# Shaping a minibinder against a Paramecium CSN8/PSMD8/EIF3K domain

The target was a CSN8/PSMD8/EIF3K domain-containing protein from Paramecium, possibly represented here by a single domain.

Target sequence: MEQKLQLLSSSIQVDPNNPQIPQNLKHLKLEIFNELAANRQATEKHALHFCELEVTYLLISKQIENFELAIERLMKFYNQGLESRDKAHYTGIYLIYLLSFNKFAQYYSQIELLPKDTFSNPFVHFVLQLEYKLSIGSYSDLLGDYHPTGIETVFLERIMDTIRLQTALSANASYKSLTIENAIKLFNVKSVQELQQFAQKQHFKWKFDNHHVYFDNVQNVENPLNSEFLIQNSLRYVHEFDKII

Starting minibinder: SHMSRRELEAETDRLEREVDRAFYHMLRSSARGSNGTPASPRNWEEFERQFRKYREALERLAQ

Predicted structure:
Amino acid sequence: MEQKLQLLSSSIQVDPNNPQIPQNLKHLKLEIFNELAANRQATEKHALHFCELEVTYLLISKQIENFELAIERLMKFYNQGLESRDKAHYTGIYLIYLLSFNKFAQYYSQIELLPKDTFSNPFVHFVLQLEYKLSIGSYSDLLGDYHPTGIETVFLERIMDTIRLQTALSANASYKSLTIENAIKLFNVKSVQELQQFAQKQHFKWKFDNHHVYFDNVQNVENPLNSEFLIQNSLRYVHEFDKII
Amino acid sequence: SHMSRRELEAETDRLEREVDRAFYHMLRSSARGSNGTPASPRNWEEFERQFRKYREALERLAQ
């Protein structure tokens, strides 16, 4: 059984779009069910490993709604005391998922339930440091020395895109210009080309020369007309949601 | 008494979901057992019952 689980895990990594993978998962689940029916105690570890593999497949195949159901079930098993070699890894995936979807109350609640030895795992430690940096607004070095190569990259990219957008809105209000070097660090991009692509994608009218980026400076002058405009837009936004609901 | 193949496929899908629920409930209760004893024998019996129904449905589908 363990060898079959490892082979299926390897095939998912090689080609997650292979249409045979869902059939192989279903077949392997049936084998686990037959083992459980024949011998209750010997199969629990294999059944848990299968649940972990299902989470990985759903995430790699970008089935986010099914992933959410599967990972939440897996976390409940861990909280009830089921042990696994990969428990810390999937706990880290759950935590970064919560951060990326702005589920901070669930994040902090989950942290309080974790065994202290879980915090020694390098990936869980990275996610805890990422949350700390987010909470204090320290965005210049979010990744540190961490090089994301696994399935967690989809959630990390979501976090980074959210931060970049918030940073861009703040920069438009706060700066006329920045040096390209400082802008690259501020937005956590690899090059000026990535920064230009981001600005184009978001429809910002940023100007670039050899040394500086010039932002869309939006003056927010504190006067009654500006305040009334913001209040009216907020009320209009709420009114449109009421029509939909 | 005679289900169409389409009706049998739908019933098999429903039984699959029921077996999945029973499976996860059984796993959850097993983690609570001390010294390898299942914490809730009823959850194991429910799993076995639902799995038997599901296997029977799969056998009918294969005919």

The site on the target was mostly helical. Its nonpolar surface included Leu30, Phe33, Leu36, Ala37, Ala47 and Phe77, bordered by charged residues such as Lys29, Arg40, Glu44, Arg73 and Lys76. The 63-residue binder faced it with two helices.

All structures and binding effects described here were computed, not measured. Each variant was made from, and compared with, the best design so far, called the template. Mutations always refer to the binder.

## Aromatic contacts around target Phe33 and Phe77

Variant 1 combined Tyr24Lys and Phe51Met. In helix 1, Tyr24 had touched target Cys51, Arg73 and Phe77 and hydrogen-bonded to Glu54; in helix 2, Phe51 had met target Phe33, Asn34 and Ala37. The variant came out behind in the prediction and could not be placed reliably. Losing the rings, or putting lysine near target Arg73, may have been responsible.

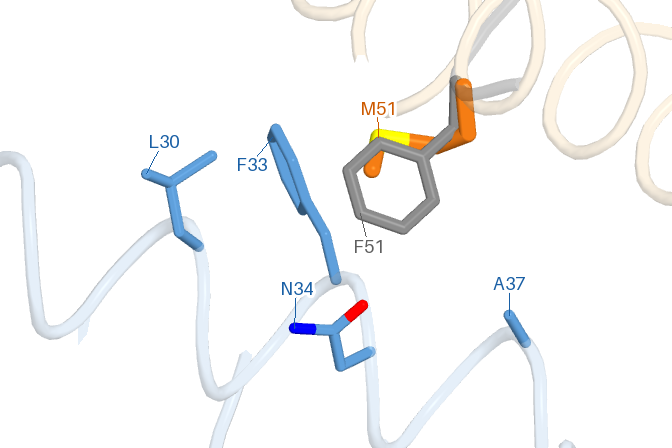
Phe51Met overlaid on the template's pose near target Phe33, Asn34 and Ala37, with the old side chain gray, the new one orange and target residues blue. Only one of the repeated predictions is pictured each time, with dashes for its possible hydrogen bonds; some don't hold up in repeat predictions, and the text doesn't count them.

Variant 2 made Phe47Trp and Tyr54Arg in helix 2, where Phe47 had rested against target Phe33 and Leu36, and Tyr54 against target Leu30. The pair was predicted to impair binding. No dependable pose emerged, so crowding by tryptophan and a charge beside leucine remained only possible explanations.

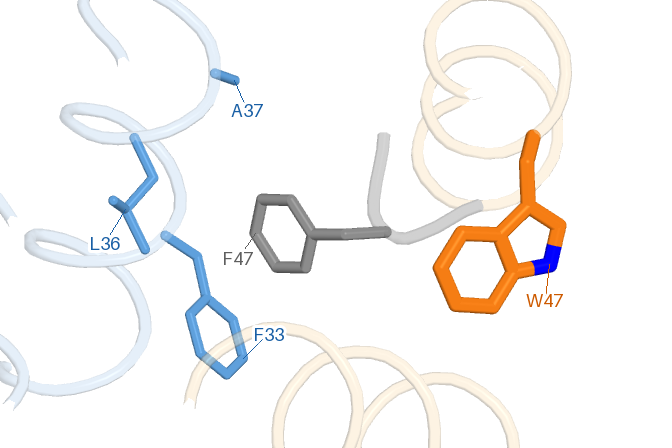
Phe47Trp overlaid on the template's pose beside target Phe33, Leu36 and Ala37.

## The Phe77 patch and the target's charged rim

Variant 3 carried only Leu27Met, at a helix 1 position touching target Ala47 and Phe77. It came out far ahead in the prediction and became the template. Methionine kept those contacts and also reached target Glu44, while binder Trp44 gained a hydrogen bond to the backbone of target Leu36. A longer, unbranched side chain probably fitted this space more easily.

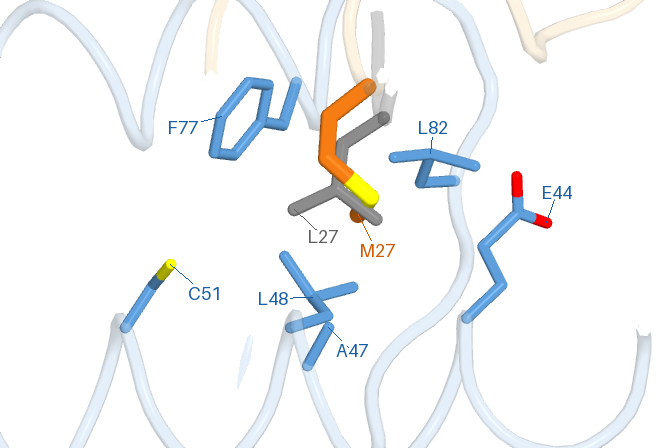
Leu27Met among target Glu44, Ala47, Leu48 and Phe77.

Variant 4 paired Met27Leu with Ala31Asn, a helical turn away. Met27 had contacted target Glu44, Ala47 and Phe77, whereas Ala31 had only grazed target Gln80 and Gly81. Predicted binding was greatly impaired, and the pose was uncertain. Undoing the favorable methionine substitution plausibly explained much of the loss, leaving the effect of asparagine unknown.

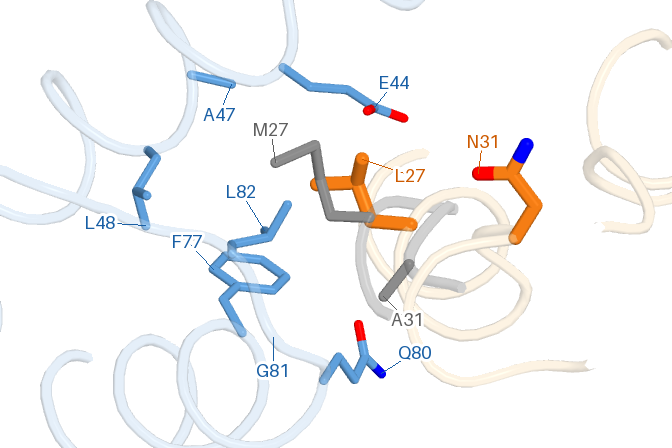
Met27Leu and Ala31Asn with target Glu44, Ala47, Phe77, Gln80 and Gly81.

Variant 5 introduced Arg21Glu in helix 1 with Pro41Glu and Phe51Leu in helix 2. Arg21 and Pro41 had lacked steady partners, while Phe51 had touched target Phe33, Asn34 and Ala37. The combination was predicted to improve binding and was carried forward. Glu21 formed a salt bridge with target Arg73, as did Glu41 with target Arg40, and Leu51 retained only target Phe33. Matching the positive rim may have helped, although no mutation was tested alone.

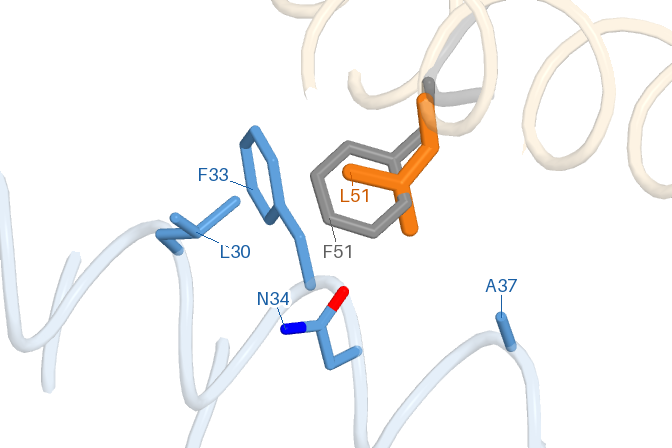
Phe51Leu beside target Leu30, Phe33, Asn34 and Ala37.

Variant 6 made Arg28Leu and Ser30Ile in helix 1. Arg28 had lain against target Lys76 and Phe77, hydrogen-bonding to Gln80 and the Lys76 backbone; Ser30 had hydrogen-bonded to target Glu44. This variant came out ahead in the prediction and replaced the template. Leu28 still touched target Lys76 and Phe77, Ile30 leaned on target Glu44, and binder Glu16 gained a salt bridge to target Lys29. Because exposed hydrogen bonds compete with water, exchanging them for nonpolar packing may have been favorable overall.

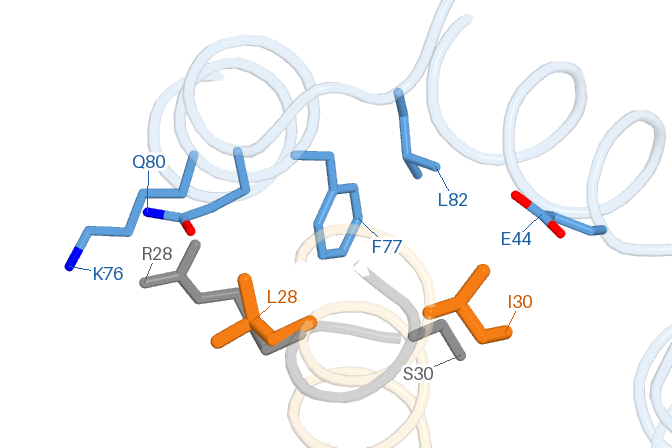
Arg28Leu and Ser30Ile with target Glu44, Lys76, Phe77 and Gln80.

Variant 7 combined Met27Ile and Leu28Glu. Met27 had met target Ala47 and Phe77, and Leu28 target Lys76 and Phe77. The prediction put it far behind. Ile27 lost target Ala47, and Glu28 made only glancing contact, even with target Lys76. A shorter, branched residue and a carboxylate probably covered this patch poorly.

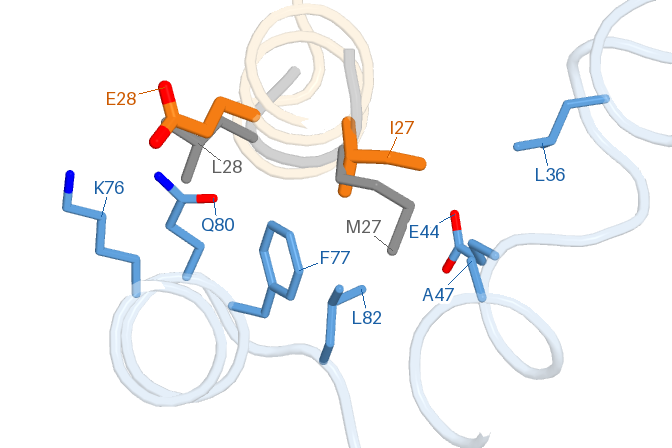
Met27Ile and Leu28Glu near target Ala47, Lys76, Phe77 and Gln80.

## The hydrophobic center and its flanks

Variant 8 carried Phe47Ile alone, replacing a ring that had contacted target Phe33, Leu36 and Ala37. It was predicted to impair binding severely. Isoleucine reached only target Phe33, the pose shifted, and binder Glu16 lost its salt bridges to target Lys26 and Lys29. The ring's reach apparently helped to position the whole binder.

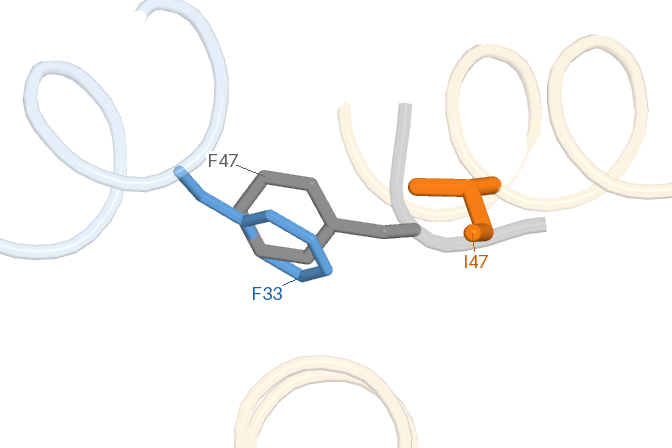
Phe47Ile beside target Phe33, with the template overlaid on the new pose.

Variant 9 made Tyr24Phe, Arg32Asn and Glu48Phe. In helix 1, Tyr24 had touched target Arg73 and Phe77, and Arg32 target Gln80; in helix 2, Glu48 had met target Ala37 and paired with Arg40. The variant fell behind in the prediction. Phe24 added contact with target Lys76, but Asn32 scarcely reached target Gln80, and Phe48 kept target Ala37 without the salt bridge. These peripheral losses may have outweighed the extra packing.

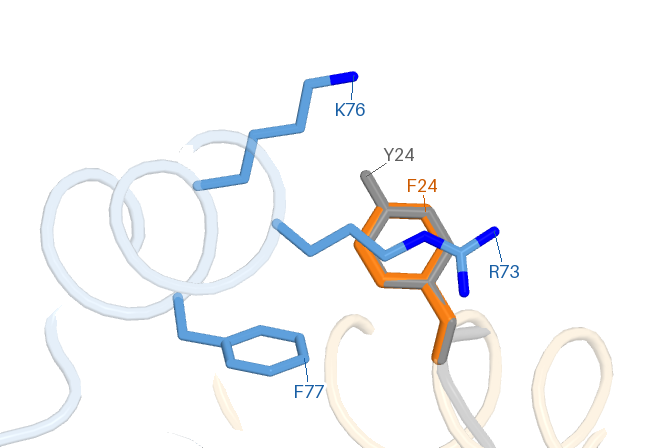
Tyr24Phe with target Arg73, Lys76 and Phe77.

Variant 10 brought together Phe23Ile, Phe47Val and Leu51Ile. All the original residues had touched target Phe33, with Phe23 of helix 1 also reaching target Leu36, Ala47 and Cys51, and Phe47 target Leu36 and Ala37. A large loss of binding was predicted. The replacements still met target Phe33, and Ile23 touched target Lys29, but those other contacts vanished. Short, beta-branched side chains probably could not span the surface, and they also tend to suit helices less well.

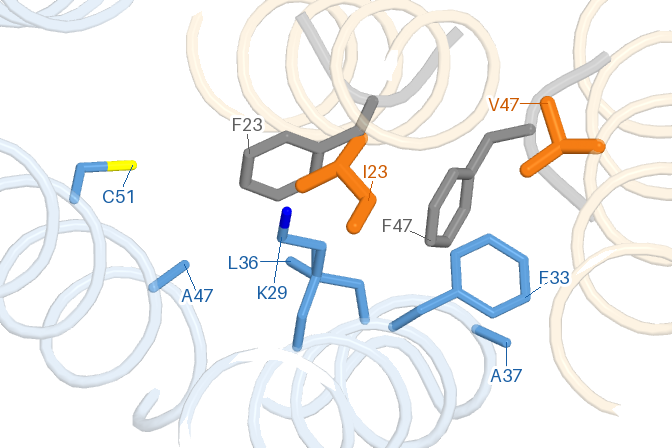
Phe23Ile and Phe47Val among target Lys29, Phe33, Leu36, Ala37 and Ala47.

In variant 11, Phe47Gly removed the side chain that had covered target Phe33, Leu36 and Ala37. It came out far behind in the prediction. Glycine merely brushed target Phe33, and binder Phe23 lost target Ala47. As with isoleucine, lost packing was the likely cause, perhaps compounded by glycine's flexibility.

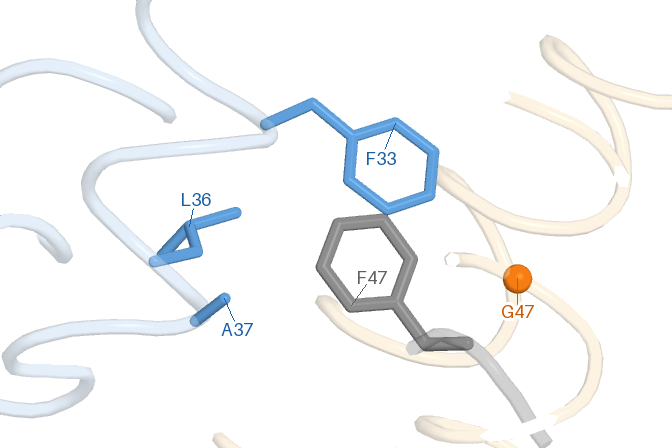
Phe47Gly facing target Phe33, Leu36 and Ala37.

Variant 12 combined Tyr24Arg, Ala31Leu and Glu41Met. Tyr24 had contacted target Arg73 and Phe77, Ala31 had sat against target Gln80 and Leu82, and Glu41 had paired with target Arg40. Together the mutations were predicted to impair binding greatly. With no trustworthy pose, charge repulsion, crowding and the missing salt bridge could not be distinguished as causes.

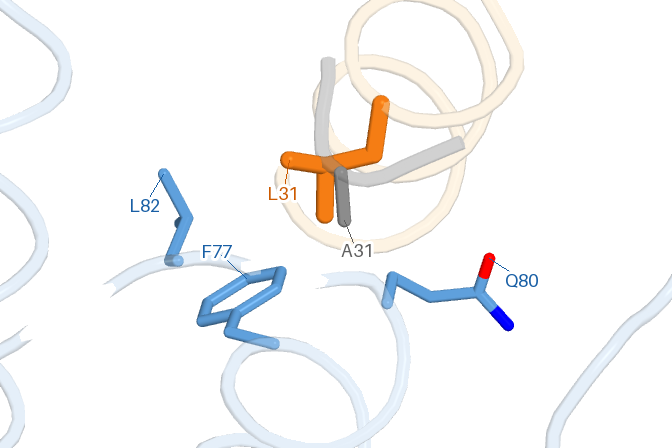
Ala31Leu near target Phe77, Gln80 and Leu82.

Variant 13 made Tyr24Gln and Leu51Trp, where Tyr24 had touched target Arg73 and Phe77, and Leu51 target Phe33. The prediction placed it behind the template. Gln24 kept the same neighbors and Trp51 added target Leu30 and Asn34, but binder Glu21 lost its salt bridge to target Arg73. Broader contact may not have compensated for losing that pairing and the tyrosine ring.

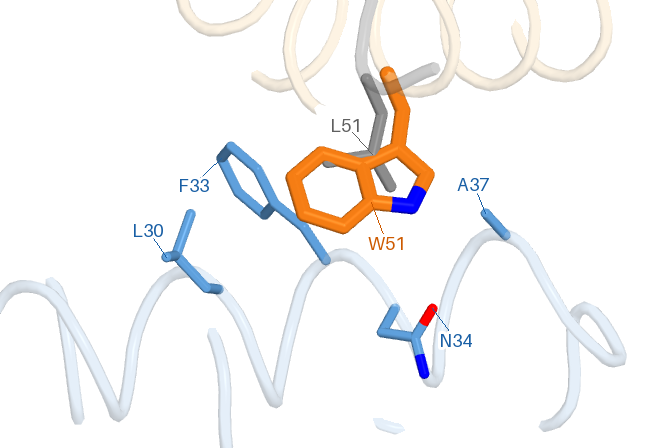
Leu51Trp beside target Leu30, Phe33 and Asn34.

Variant 14 introduced Phe23Asp, Phe47His and Glu48Ser. The phenylalanines had shared target Phe33 and Leu36, while Glu48 had touched target Ala37 and paired with Arg40. It came out far behind in the prediction, without a well-defined placement. Polar groups are costly to bury, which probably made these a poor match for the nonpolar center.

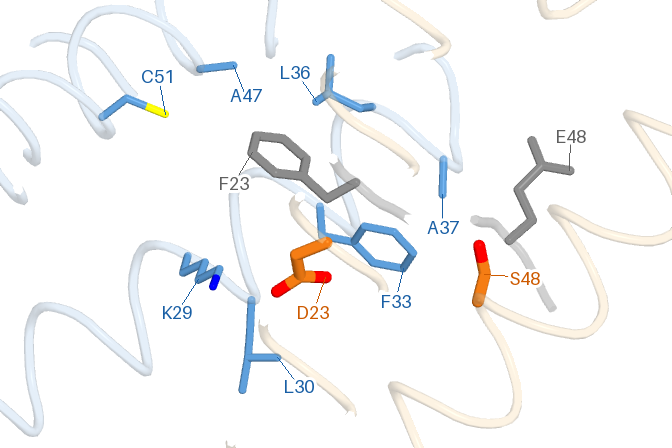
Phe23Asp and Glu48Ser with target Phe33, Leu36, Ala37 and Ala47.

Variant 15 paired Phe23Arg with Ala31Asp. Phe23 had lain among target Phe33, Leu36, Ala47 and Cys51, and Ala31 beside target Gln80 and Leu82. Binding was predicted to suffer badly. The new contacts could not be established, but charges facing largely nonpolar surroundings offered a plausible reason.

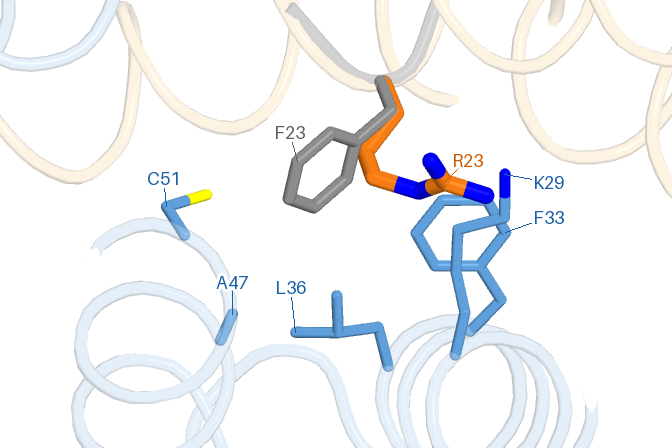
Phe23Arg overlaid on the template's pose near target Phe33, Leu36, Ala47 and Cys51.

## The assembled interface

Variant 6 was the best design overall and came out far ahead of the start, with a confidently predicted interface. It carried Arg21Glu, Leu27Met, Arg28Leu, Ser30Ile, Pro41Glu and Phe51Leu.

Final sequence: SHMSRRELEAETDRLEREVDEAFYHMMLSIARGSNGTPASERNWEEFERQLRKYREALERLAQ

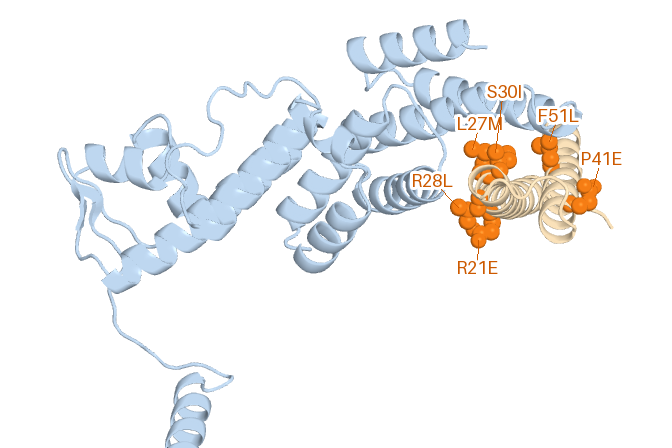
The final complex, with the target pale blue, the binder pale orange and side chains that differ from the start shown as orange spheres.

The predictions favored phenylalanines at binder positions 23 and 47 over target Phe33 and Leu36, and a flexible methionine at 27 between target Ala47 and Phe77. Only positions 27 and 47 were tested singly. Combined mutations more tentatively supported tyrosine at 24, leucines at 28 and 51, isoleucine at 30 and a small residue at 31. Around this center, the favored binder offered acidic side chains to the target's basic rim: 16 and 20 toward Lys29, 21 toward Arg73, and 41 and 48 toward Arg40. The predictions disfavored designs that shrank the central rings, put polar or charged groups in their place, or gave up the rim's salt bridges.